The target, S-protein homolog 30 from Brassicaceae: MLVTITCFGLNQACIKNHVVILNLLAPGRILEYHCYSNVDDLGVKRLDFNATPFTIKFHDEIPNLTKWNCILRQGPNNSMEYSYDVEVYKAGPRLIPRCGQLRAWAARIDGIYFARKYNTPLKRVLFWNK

The starting antibody Fv: VH: QVQLVQSGAEVKKPGSSVKVSCKASGYTFREYPIEWVRQAPGQGLEWMGIINPKYDKADYNQRFKGRVTITADESTSTAYMELSSLRSEDTAVYYCARALVTALDALDLWGQGTLVTVSS VL: DIVMTQTPLSLSVTPGQPASISCRSSQSLLFSDDEYLLHWYLQKPGQSPQLLIYEASDRASGVPDRFSGSGSGTDFTLKISRVEAEDVGVYYCMQALENPVTFGQGTKLEIK

This is the structural model for those sequences.
Amino acid sequence: MLVTITCFGLNQACIKNHVVILNLLAPGRILEYHCYSNVDDLGVKRLDFNATPFTIKFHDEIPNLTKWNCILRQGPNNSMEYSYDVEVYKAGPRLIPRCGQLRAWAARIDGIYFARKYNTPLKRVLFWNK
Amino acid sequence: QVQLVQSGAEVKKPGSSVKVSCKASGYTFREYPIEWVRQAPGQGLEWMGIINPKYDKADYNQRFKGRVTITADESTSTAYMELSSLRSEDTAVYYCARALVTALDALDLWGQGTLVTVSS
Amino acid sequence: DIVMTQTPLSLSVTPGQPASISCRSSQSLLFSDDEYLLHWYLQKPGQSPQLLIYEASDRASGVPDRFSGSGSGTDFTLKISRVEAEDVGVYYCMQALENPVTFGQGTKLEIK
């Protein structure tokens, strides 16, 4: 019932936003990632191919200035010669905090893929820098 | 039931002020911004400003030159818009609307509107 | 300020026929990858506006699937696949990218 669904959705508390990092490169290839925001620095980490994705869960910070970046690196023989500093999340403009947002980012050999909705295909949006 | 209910119509003289209320029910008031939009007779929609009750922060359309003040009272789940130094061109229907936080400023819930008539 | 321009400003449609409304912004409404801060509203006669489409292409809850939105950058379109009598009113596009929030002039849809 549409009205019932609308009422439930409208009464929900502000669900945390999720940034998800996936390594979809190739067997044996490691993704190096370094995620940081305007208040937190999570340090350099490594993610094995097809491992459990790394997830950042958060609410937007006051006054609505939340931004997350992840420096992604990969390369043959784990050289890490290909990189991109990706803005993986930005709080909305104006005085509107975000709730329940998804930002899924996947590293592949040919580029960086993205989706912002569950159960939608990842699409390539960035090419690696050397 | 989720709704925004506004105060009743007002007739004002030029130079006076009007304060329109917007009472929210059926949802957590502090989690959603409230925006104010007006519509002069036979005209389109004009944005006036926004308040985020959670931060007690407001921002305004500069076209109003500081004549508008938007406030919120969490204890009564009510937003207010006050427009001062009224002129005949301020005659309009004034709406409050709730901004979604999942669809980034989509105004999914609107009050019934408050007609303010400024007699010249 | 971002200027929103709608065309046509009015249209008259035979019931059951399609309708298409264009909205153009003076600058890109892209906020992030594929996220356009462009929303559509319908104001039926004597009523408050109601949300139809958000973020260019997503239907609001309860909106029939004969309504669809598309577009990117500065050019956006609202389509009604088969117009019904209850679709009469004024359609507005709105940009939510920056203050002041601005609306198109409105498109009045009438039944022929």
């Amino acid at each position: 019932m549409l009205v019932t669904i609308t009422c439930f959705g409208l009464n929900q508390a502000c669900i945390k936003n999720h940034v998800v990092i996936l390594n979809l490169l190739a067997p044996g290839r490691i993704l190096e990632y370094h995620c940081y925001s305007n208040v937190d620095d999570l340090g350099v980490k490594r993610l094995d191919f097809n491992a459990t994705p790394f997830t950042i869960k958060f609410h937007d910070e006051i006054p609505n200035l939340t931004k997350w970046n992840c420096i992604l690196r990969q390369g043959p023989n784990n050289s890490m010669e290909y990189s991109y500093d990706v803005e993986v999340y930005k709080a909305g403009p104006r005085l509107i905090p975000r709730c329940g947002q998804l930002r899924a980012w996947a590293a592949r050999i040919d580029g960086i893929y993205f989706a912002r909705k569950y159960n939608t295909p990842l699409k390539r949006v960035l090419f690696w820098n050397k | 039931q989720v709704q925004l209910v506004q105060s009743g119509a007002e007739v004002k003289k030029p130079g006076s002020s009007v304060k329109v209320s917007c009472k929210a029910s059926g949802y957590t008031f502090r989690e959603y911004p409230i925006e104010w939009v007006r519509q002069a007779p036979g005209q389109g929609l004009e944005w006036m400003g926004i308040i985020n009750p959670k931060y007690d922060k407001a921002d305004y359309n500069q076209r109003f030159k500081g004549r508008v003040t938007i406030t919120a009272d969490e204890s009564t789940s009510t937003a207010y818009m006050e427009l001062s130094s009224l002129r005949s061109e301020d005659t309009a229907v004034y709406y409050c609307a709730r901004a979604l936080v999942t669809a980034l400023d989509a105004l999914d819930l609107w009050g019934q509107g408050t007609l303010v008539t400024v007699s010249s | 300020d971002i200027v929103m321009t709608q065309t046509p400003l009015s249209l008259s449609v035979t019931p059951g026929q399609p309708a298409s409304i264009s909205c153009r912004s003076s600058q890109s409404l892209l906020f992030s990858d594929d996220e356009y801060l462009l929303h559509w509203y319908l104001q039926k006669p004597g009523q408050s506006p109601q949300l139809l489409i958000y973020e260019a292409s997503d239907r609001a809850s309860g909106v029939p699937d004969r309504f669809s939105g598309s577009g990117s950058g500065t050019d956006f379109t609202l389509k009604i696949s088969r117009v019904e009598a209850e679709d009469v009113g004024v359609y507005y596009c709105m940009q939510a990218l920056e203050n002041p929030v601005t609306f198109g002039q409105g498109t009045k849809l009438e039944i022929k």

The site centred on a target loop running from about Ala91 to Gln101. Its nonpolar residues, including Pro93, Leu95, Ile96 and Pro97, sat among the positive charges of Arg94 and Arg98, with Arg103, Arg116 and Lys117 nearby.

Every structure and effect described here was predicted, with no binding measurements involved. Antibody residues are labelled VH or VL, unlabelled residues belong to the target, and numbering is sequential along each chain. Each trial modified the parent sequence, meaning the best design up to that point.

## Trial 1: VL Phe31 and VL Ser61

Changing VL Phe31 to Glu and VL Ser61 to Ala was predicted to be harmful. In CDR-L1, the phenylalanine had rested against Lys90, Ala91, Gly92, Pro93 and Arg98, while the CDR-L2 serine had no lasting contact. Losing the ring seemed the likelier cause, but the variant could not be placed reliably on the target.

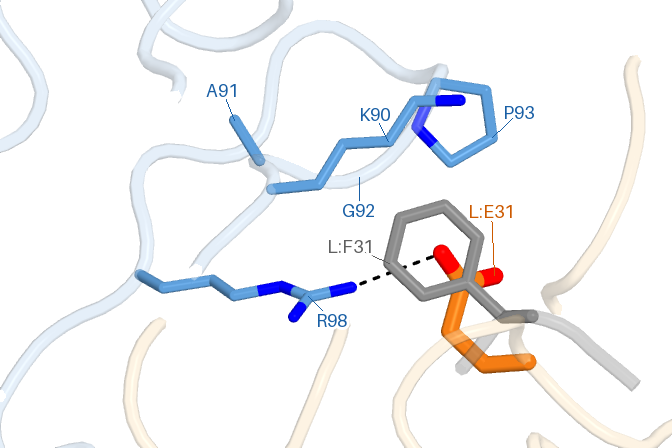
VL Phe31 to Glu beside Lys90, Pro93 and Arg98, with the old side chain gray, the new one orange and target residues blue. Throughout, dashed lines are the polar contacts of just the one model drawn; the discussion ignores those that don't recur across predictions.

## Trial 2: VH Thr102 and VL Glu55

VH Thr102 to Gln, paired with VL Glu55 to Lys, was predicted to be harmful. The CDR-H3 threonine's backbone had hydrogen-bonded to Gln101, and the CDR-L2 glutamate had formed a salt bridge with Arg116. No trustworthy complex emerged, though repulsion between lysine and arginine was a plausible explanation.

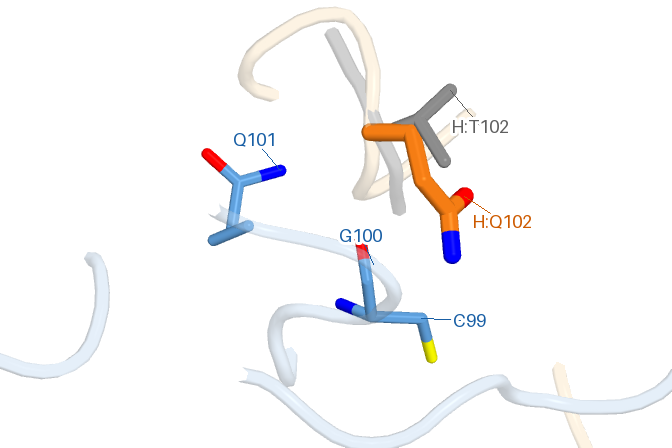
VH Thr102 to Gln, overlaid on the parent's pose, near Cys99, Gly100 and Gln101.

## Trial 3: VL Phe31

On its own, VL Phe31 to Ile was predicted to be harmful. Isoleucine is hydrophobic too, but its branched side chain probably could not cover the stretch from Lys90 to Pro93 as the flat ring had. Its binding geometry remained uncertain, and the starting design stayed the parent sequence.

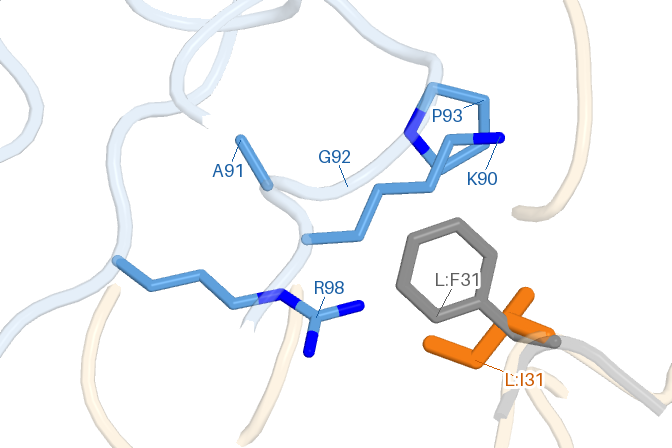
VL Phe31 to Ile beside Lys90 through Pro93 and Arg98.

## Trial 4: VL Asp33

The substitution of VL Asp33 to Ile was predicted to be very helpful. This CDR-L1 aspartate had lain against Phe114 alone, whereas isoleucine reached Trp105, Phe114 and Val125 on the target's strands. Covering that hydrophobic patch with a nonpolar side chain apparently outweighed the loss of a neighbouring salt bridge between VL Asp34 and Arg116. The variant became the parent sequence.

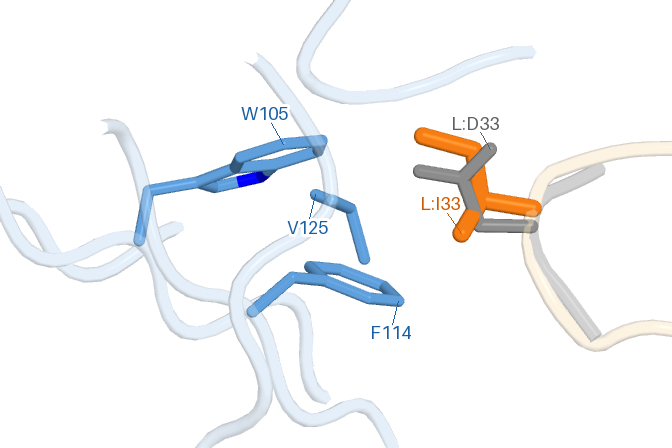
VL Asp33 to Ile with Trp105, Phe114 and Val125.

## Trial 5: VL Glu98 and VL Asn99

In CDR-L3, VL Glu98 to Trp and VL Asn99 to Glu were together predicted to be harmless. The original glutamate had only grazed Arg94, and tryptophan found no stable partner. At VL position 99, a hydrogen bond to Arg94 became a salt bridge, perhaps an even trade. With no net gain, neither substitution was kept.

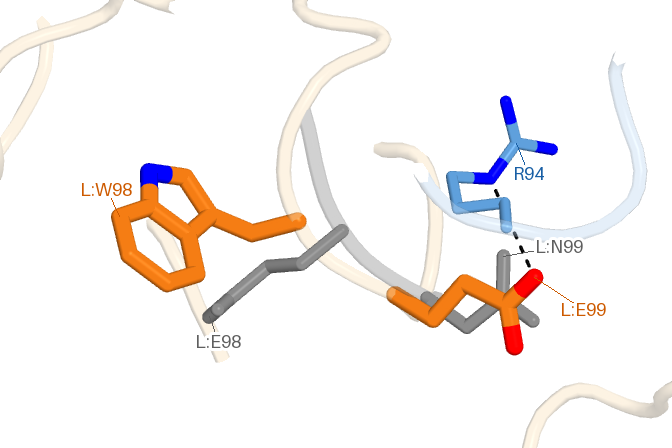
VL Asn99 to Glu and VL Glu98 to Trp around Arg94.

## Trial 6: VL Asp34 and VL Glu35

VL Asp34 to Gly with VL Glu35 to Val was predicted to be very harmful. Glycine preserved a backbone hydrogen bond to Arg116 but gave up a salt bridge to Lys123, and valine could not replace the glutamate's bridges to Arg98 and Arg103. The antibody shifted, losing contact with Pro97 and Phe114 at other positions, which suggested that these CDR-L1 charges had helped orient it.

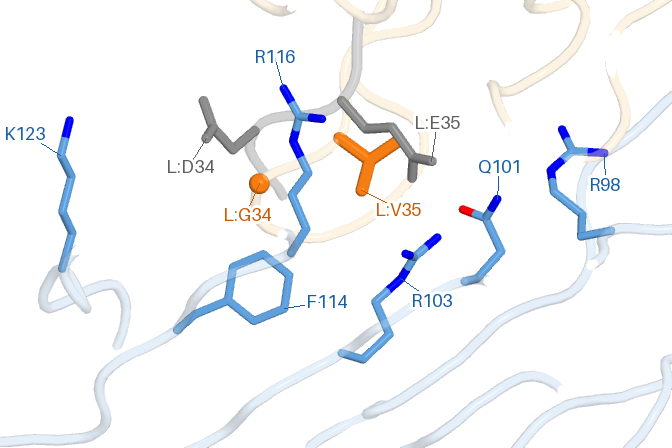
VL Glu35 to Val and VL Asp34 to Gly among Arg98, Arg103, Arg116 and Lys123.

## Trial 7: VH Asp59 and VL Glu35

Combining VH Asp59 to Leu with VL Glu35 to Thr was predicted to be severely harmful. The CDR-H2 aspartate had merely brushed Leu95, so suspicion fell on the glutamate, whose two salt bridges a short, neutral threonine could not make. There was no dependable model of the complex to confirm this.

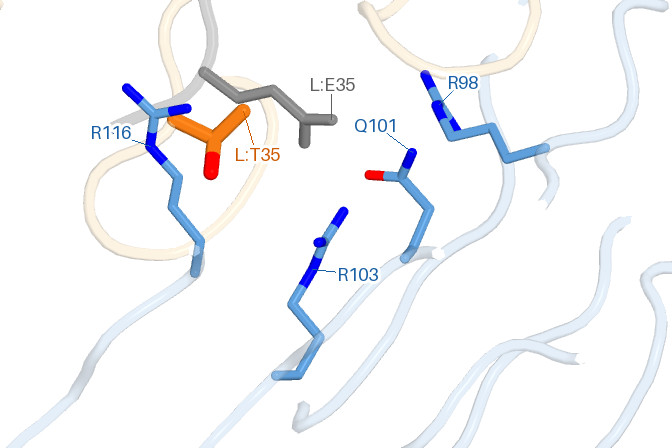
VL Glu35 to Thr near Arg98, Gln101, Arg103 and Arg116.

## Trial 8: VH Glu35 and VH Leu104

The pair VH Glu35 to Tyr and VH Leu104 to Tyr was predicted to be harmful. In CDR-H3, the new tyrosine retained leucine's contact with Arg98 and added hydrogen bonds to Arg103 and the Lys90 backbone. However, CDR-H1 lost the glutamate's salt bridge to Arg94, and several VH contacts with Leu95 and Pro97 disappeared. Those losses may have exceeded the gains.

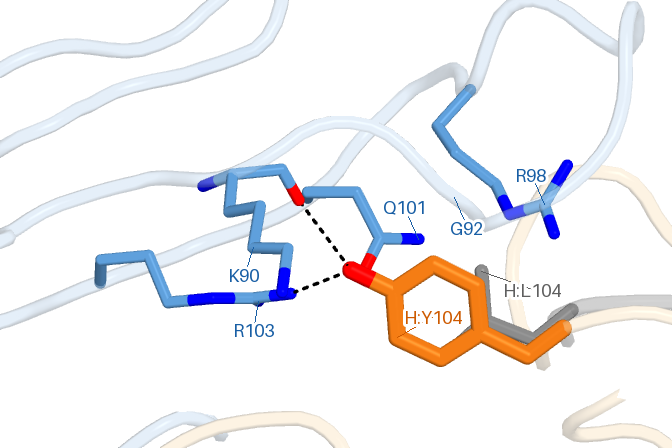
VH Leu104 to Tyr beside Lys90, Gly92, Arg98 and Arg103.

## Trial 9: VH Val101 and VL Phe31

VH Val101 to Leu plus VL Phe31 to Tyr was predicted to be neutral and was not adopted. Leucine held the CDR-H3 backbone hydrogen bond to Cys99 but lost valine's contact with Pro97. Tyrosine covered the same surface as phenylalanine and added a hydrogen bond to the Ala91 backbone, so either ring seemed to fit.

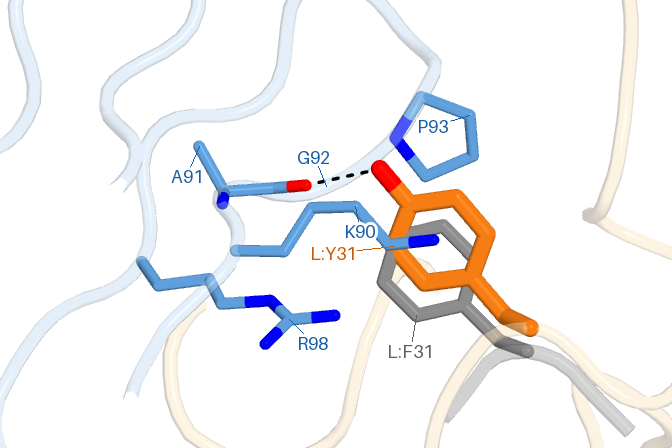
VL Phe31 to Tyr with Lys90 through Pro93 and Arg98.

## Trial 10: VH Thr102

Enlarging VH Thr102 to Tyr was predicted to be harmless. The contacts with Cys99 and Gln101 survived, while tyrosine reached Ile15 and Gly100 and hydrogen-bonded to the backbones of Ala13 and Ile15. The contacts did not explain why this brought no benefit, and threonine stayed.

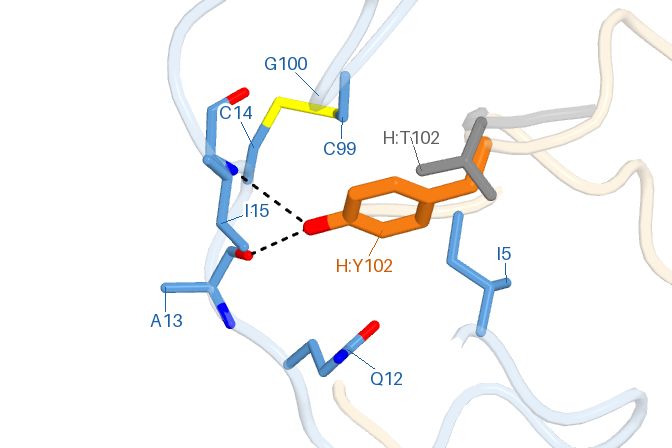
VH Thr102 to Tyr near Ala13, Ile15, Cys99 and Gly100.

## Trial 11: VH Asp105 and VL Phe31

Together, VH Asp105 to Ser and VL Phe31 to Ile were predicted to be harmless. In CDR-H3, serine stayed against Ile96 and replaced the Arg94 salt bridge with a hydrogen bond. Isoleucine retained only Pro93 from the ring's footprint. That substitution had hurt in trial 3, so VL Ile33 or the new serine may have compensated. The parent sequence was unchanged.

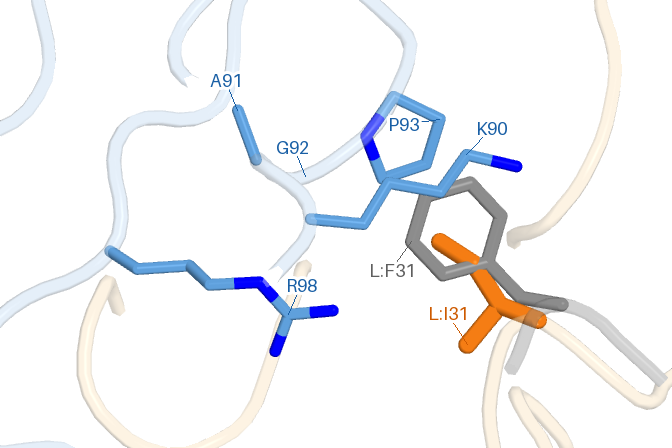
VL Phe31 to Ile alongside Lys90 through Pro93 and Arg98.

## Trial 12: VH Val101 and VL Glu35

Changing both VH Val101 and VL Glu35 to Trp was predicted to be harmful. The VH tryptophan still touched Cys99, but without valine's backbone hydrogen bond or Pro97 contact. The VL tryptophan lay against Arg103 and Arg116 but could form no salt bridges. Bulk appeared to be a poor replacement for these polar interactions.

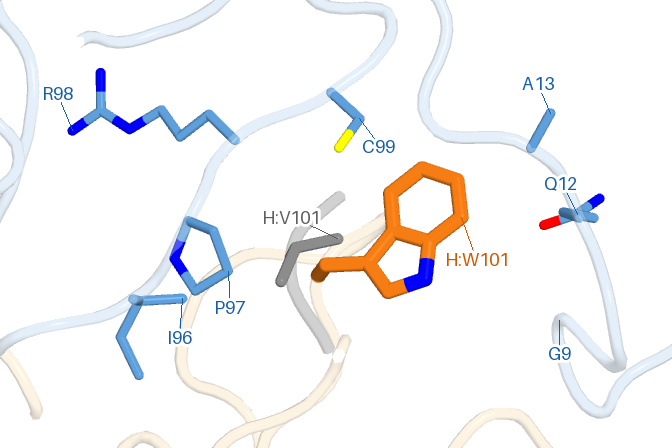
VH Val101 to Trp near Gly9, Gln12, Pro97 and Cys99.

## Trial 13: VH Ile50 and VH Tyr55

The CDR-H2 substitutions VH Ile50 to Val and VH Tyr55 to Phe were predicted to be neutral. The shorter valine drew back from Leu95 and Ile96, and the ring, now without its hydroxyl, moved from Pro63 to Ile62. This region seemed to tolerate modest trimming, but neither change was carried forward.

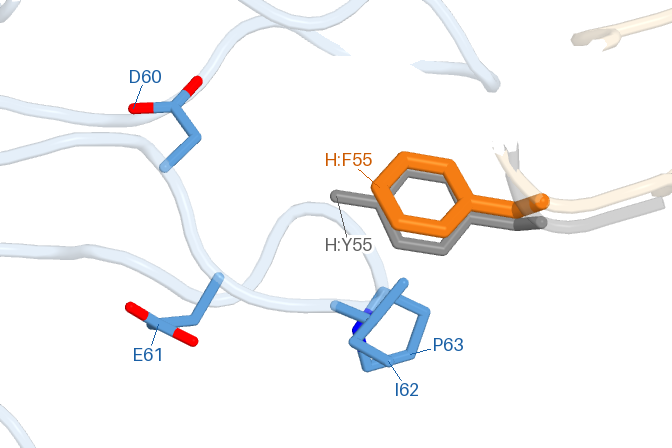
VH Tyr55 to Phe beside Asp60 through Pro63.

## Trial 14: VH Tyr55 and VL Ser57

VH Tyr55 to Lys with VL Ser57 to Tyr was predicted to be harmless, though not enough to displace the parent sequence. The old VH tyrosine had leaned on Pro63, and the CDR-L2 serine had skimmed Lys117. Neither replacement engaged the target consistently, suggesting that those contacts had contributed little.

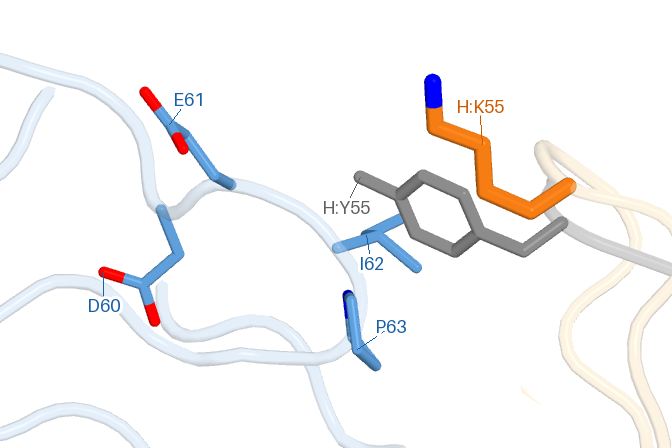
VH Tyr55 to Lys near Asp60 through Pro63.

## Trial 15: VH Asp105 and VL Glu98

Pairing VH Asp105 to Glu with VL Glu98 to Gln was predicted to be helpful. The longer VH side chain stayed on Ile96 but lost its salt bridge to Arg94, while VH Ala99 gained contact with Ile96. The VL glutamine, like its predecessor, hardly reached Arg94. These contacts offered no clear explanation, and both substitutions entered the parent sequence.

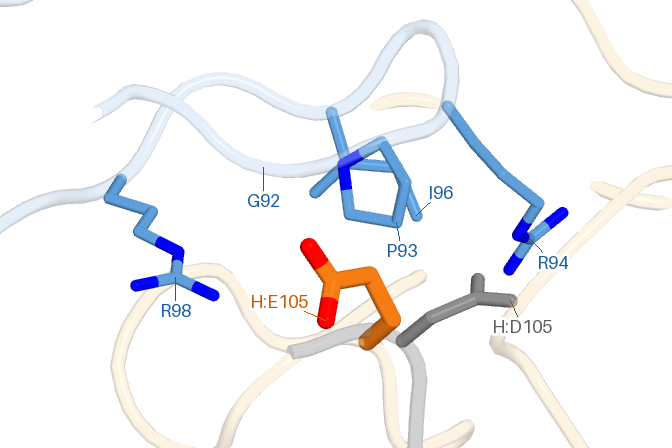
VH Asp105 to Glu among Pro93, Arg94, Ile96 and Arg98.

## Trial 16: VL Ala96

VL Ala96 to Ser was predicted to be neutral. Both residues hydrogen-bonded to Arg94 through the CDR-L3 backbone, which probably left the added hydroxyl little to do. VH Glu105 picked up a salt bridge to Arg94 without improving the design, and alanine remained.

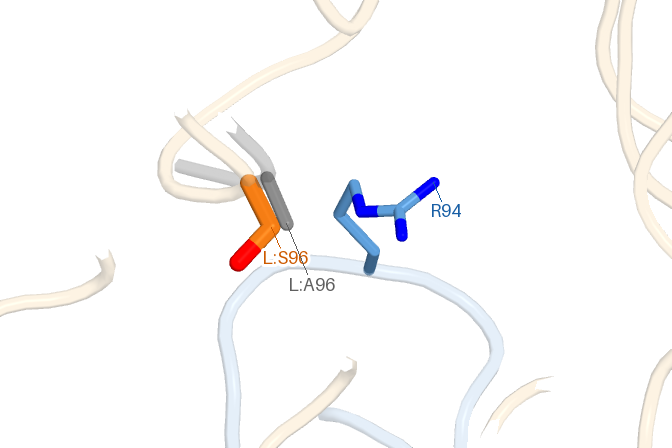
VL Ala96 to Ser next to Arg94.

## Trial 17: VH Ala58 and VH Glu105

The combination of VH Ala58 to Thr and VH Glu105 to Gly was predicted to be helpful, and both were kept. The CDR-H2 threonine only brushed Leu95, as alanine had, and glycine gave up most of the contact with Ile96. Elsewhere, VH Tyr32 gained a hydrogen bond to the Leu10 backbone, VH Tyr55 met Pro63 and VH Leu104 met Gly92, while VL Phe31 lost Arg98 and VL Ala96 lost its bond to Arg94. Glycine may have let CDR-H3 settle differently, but neither substitution was tested alone.

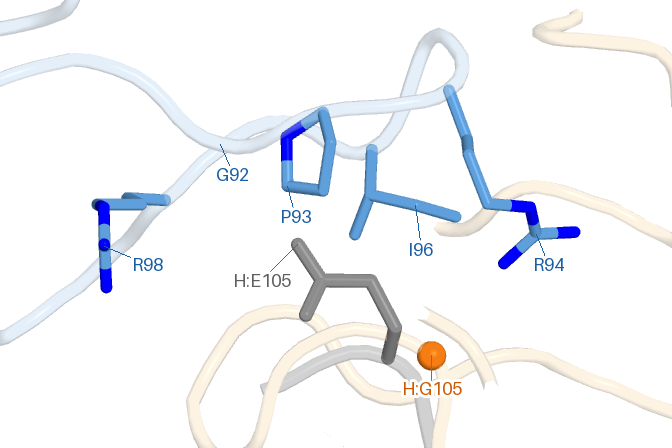
VH Glu105 to Gly near Gly92, Arg94 and Ile96.

## The resulting design

The best design overall: VH: QVQLVQSGAEVKKPGSSVKVSCKASGYTFREYPIEWVRQAPGQGLEWMGIINPKYDKTDYNQRFKGRVTITADESTSTAYMELSSLRSEDTAVYYCARALVTALGALDLWGQGTLVTVSS VL: DIVMTQTPLSLSVTPGQPASISCRSSQSLLFSIDEYLLHWYLQKPGQSPQLLIYEASDRASGVPDRFSGSGSGTDFTLKISRVEAEDVGVYYCMQALQNPVTFGQGTKLEIK

It carried VH Ala58 to Thr, VH Asp105 to Gly, VL Asp33 to Ile and VL Glu98 to Gln. It was predicted to be far better than the start, with a confidently modelled interface.

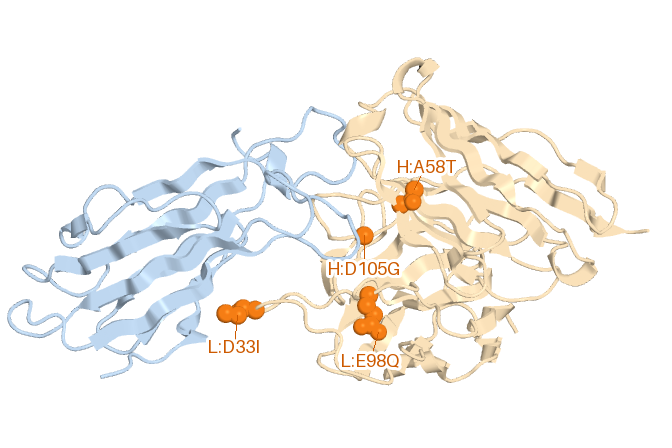
The whole final complex, with the target pale blue, the antibody pale orange and side chains that differ from the start as orange spheres.

For this target, the predictions favored hydrophobic contacts backed by well-placed negative charge. The clearest gain came from a nonpolar side chain at VL position 33, facing Trp105, Phe114 and Val125. An aromatic ring at VL position 31 was the safer choice over Lys90 to Pro93, since isoleucine was tolerated in only one setting. Valine or leucine at VH position 101 preserved the backbone bond to Cys99.

The predictions also favored keeping VL Glu35 opposite Arg98 and Arg103, VL Glu55 opposite Arg116, and VH Glu35 opposite Arg94. Every variant lacking one fared worse, although each carried a second substitution. VH position 105 needed no acid, and extra contacts at VH position 102 brought no advantage. The main things to avoid were a charge against the hydrophobic patch and the removal or reversal of those glutamates' charges.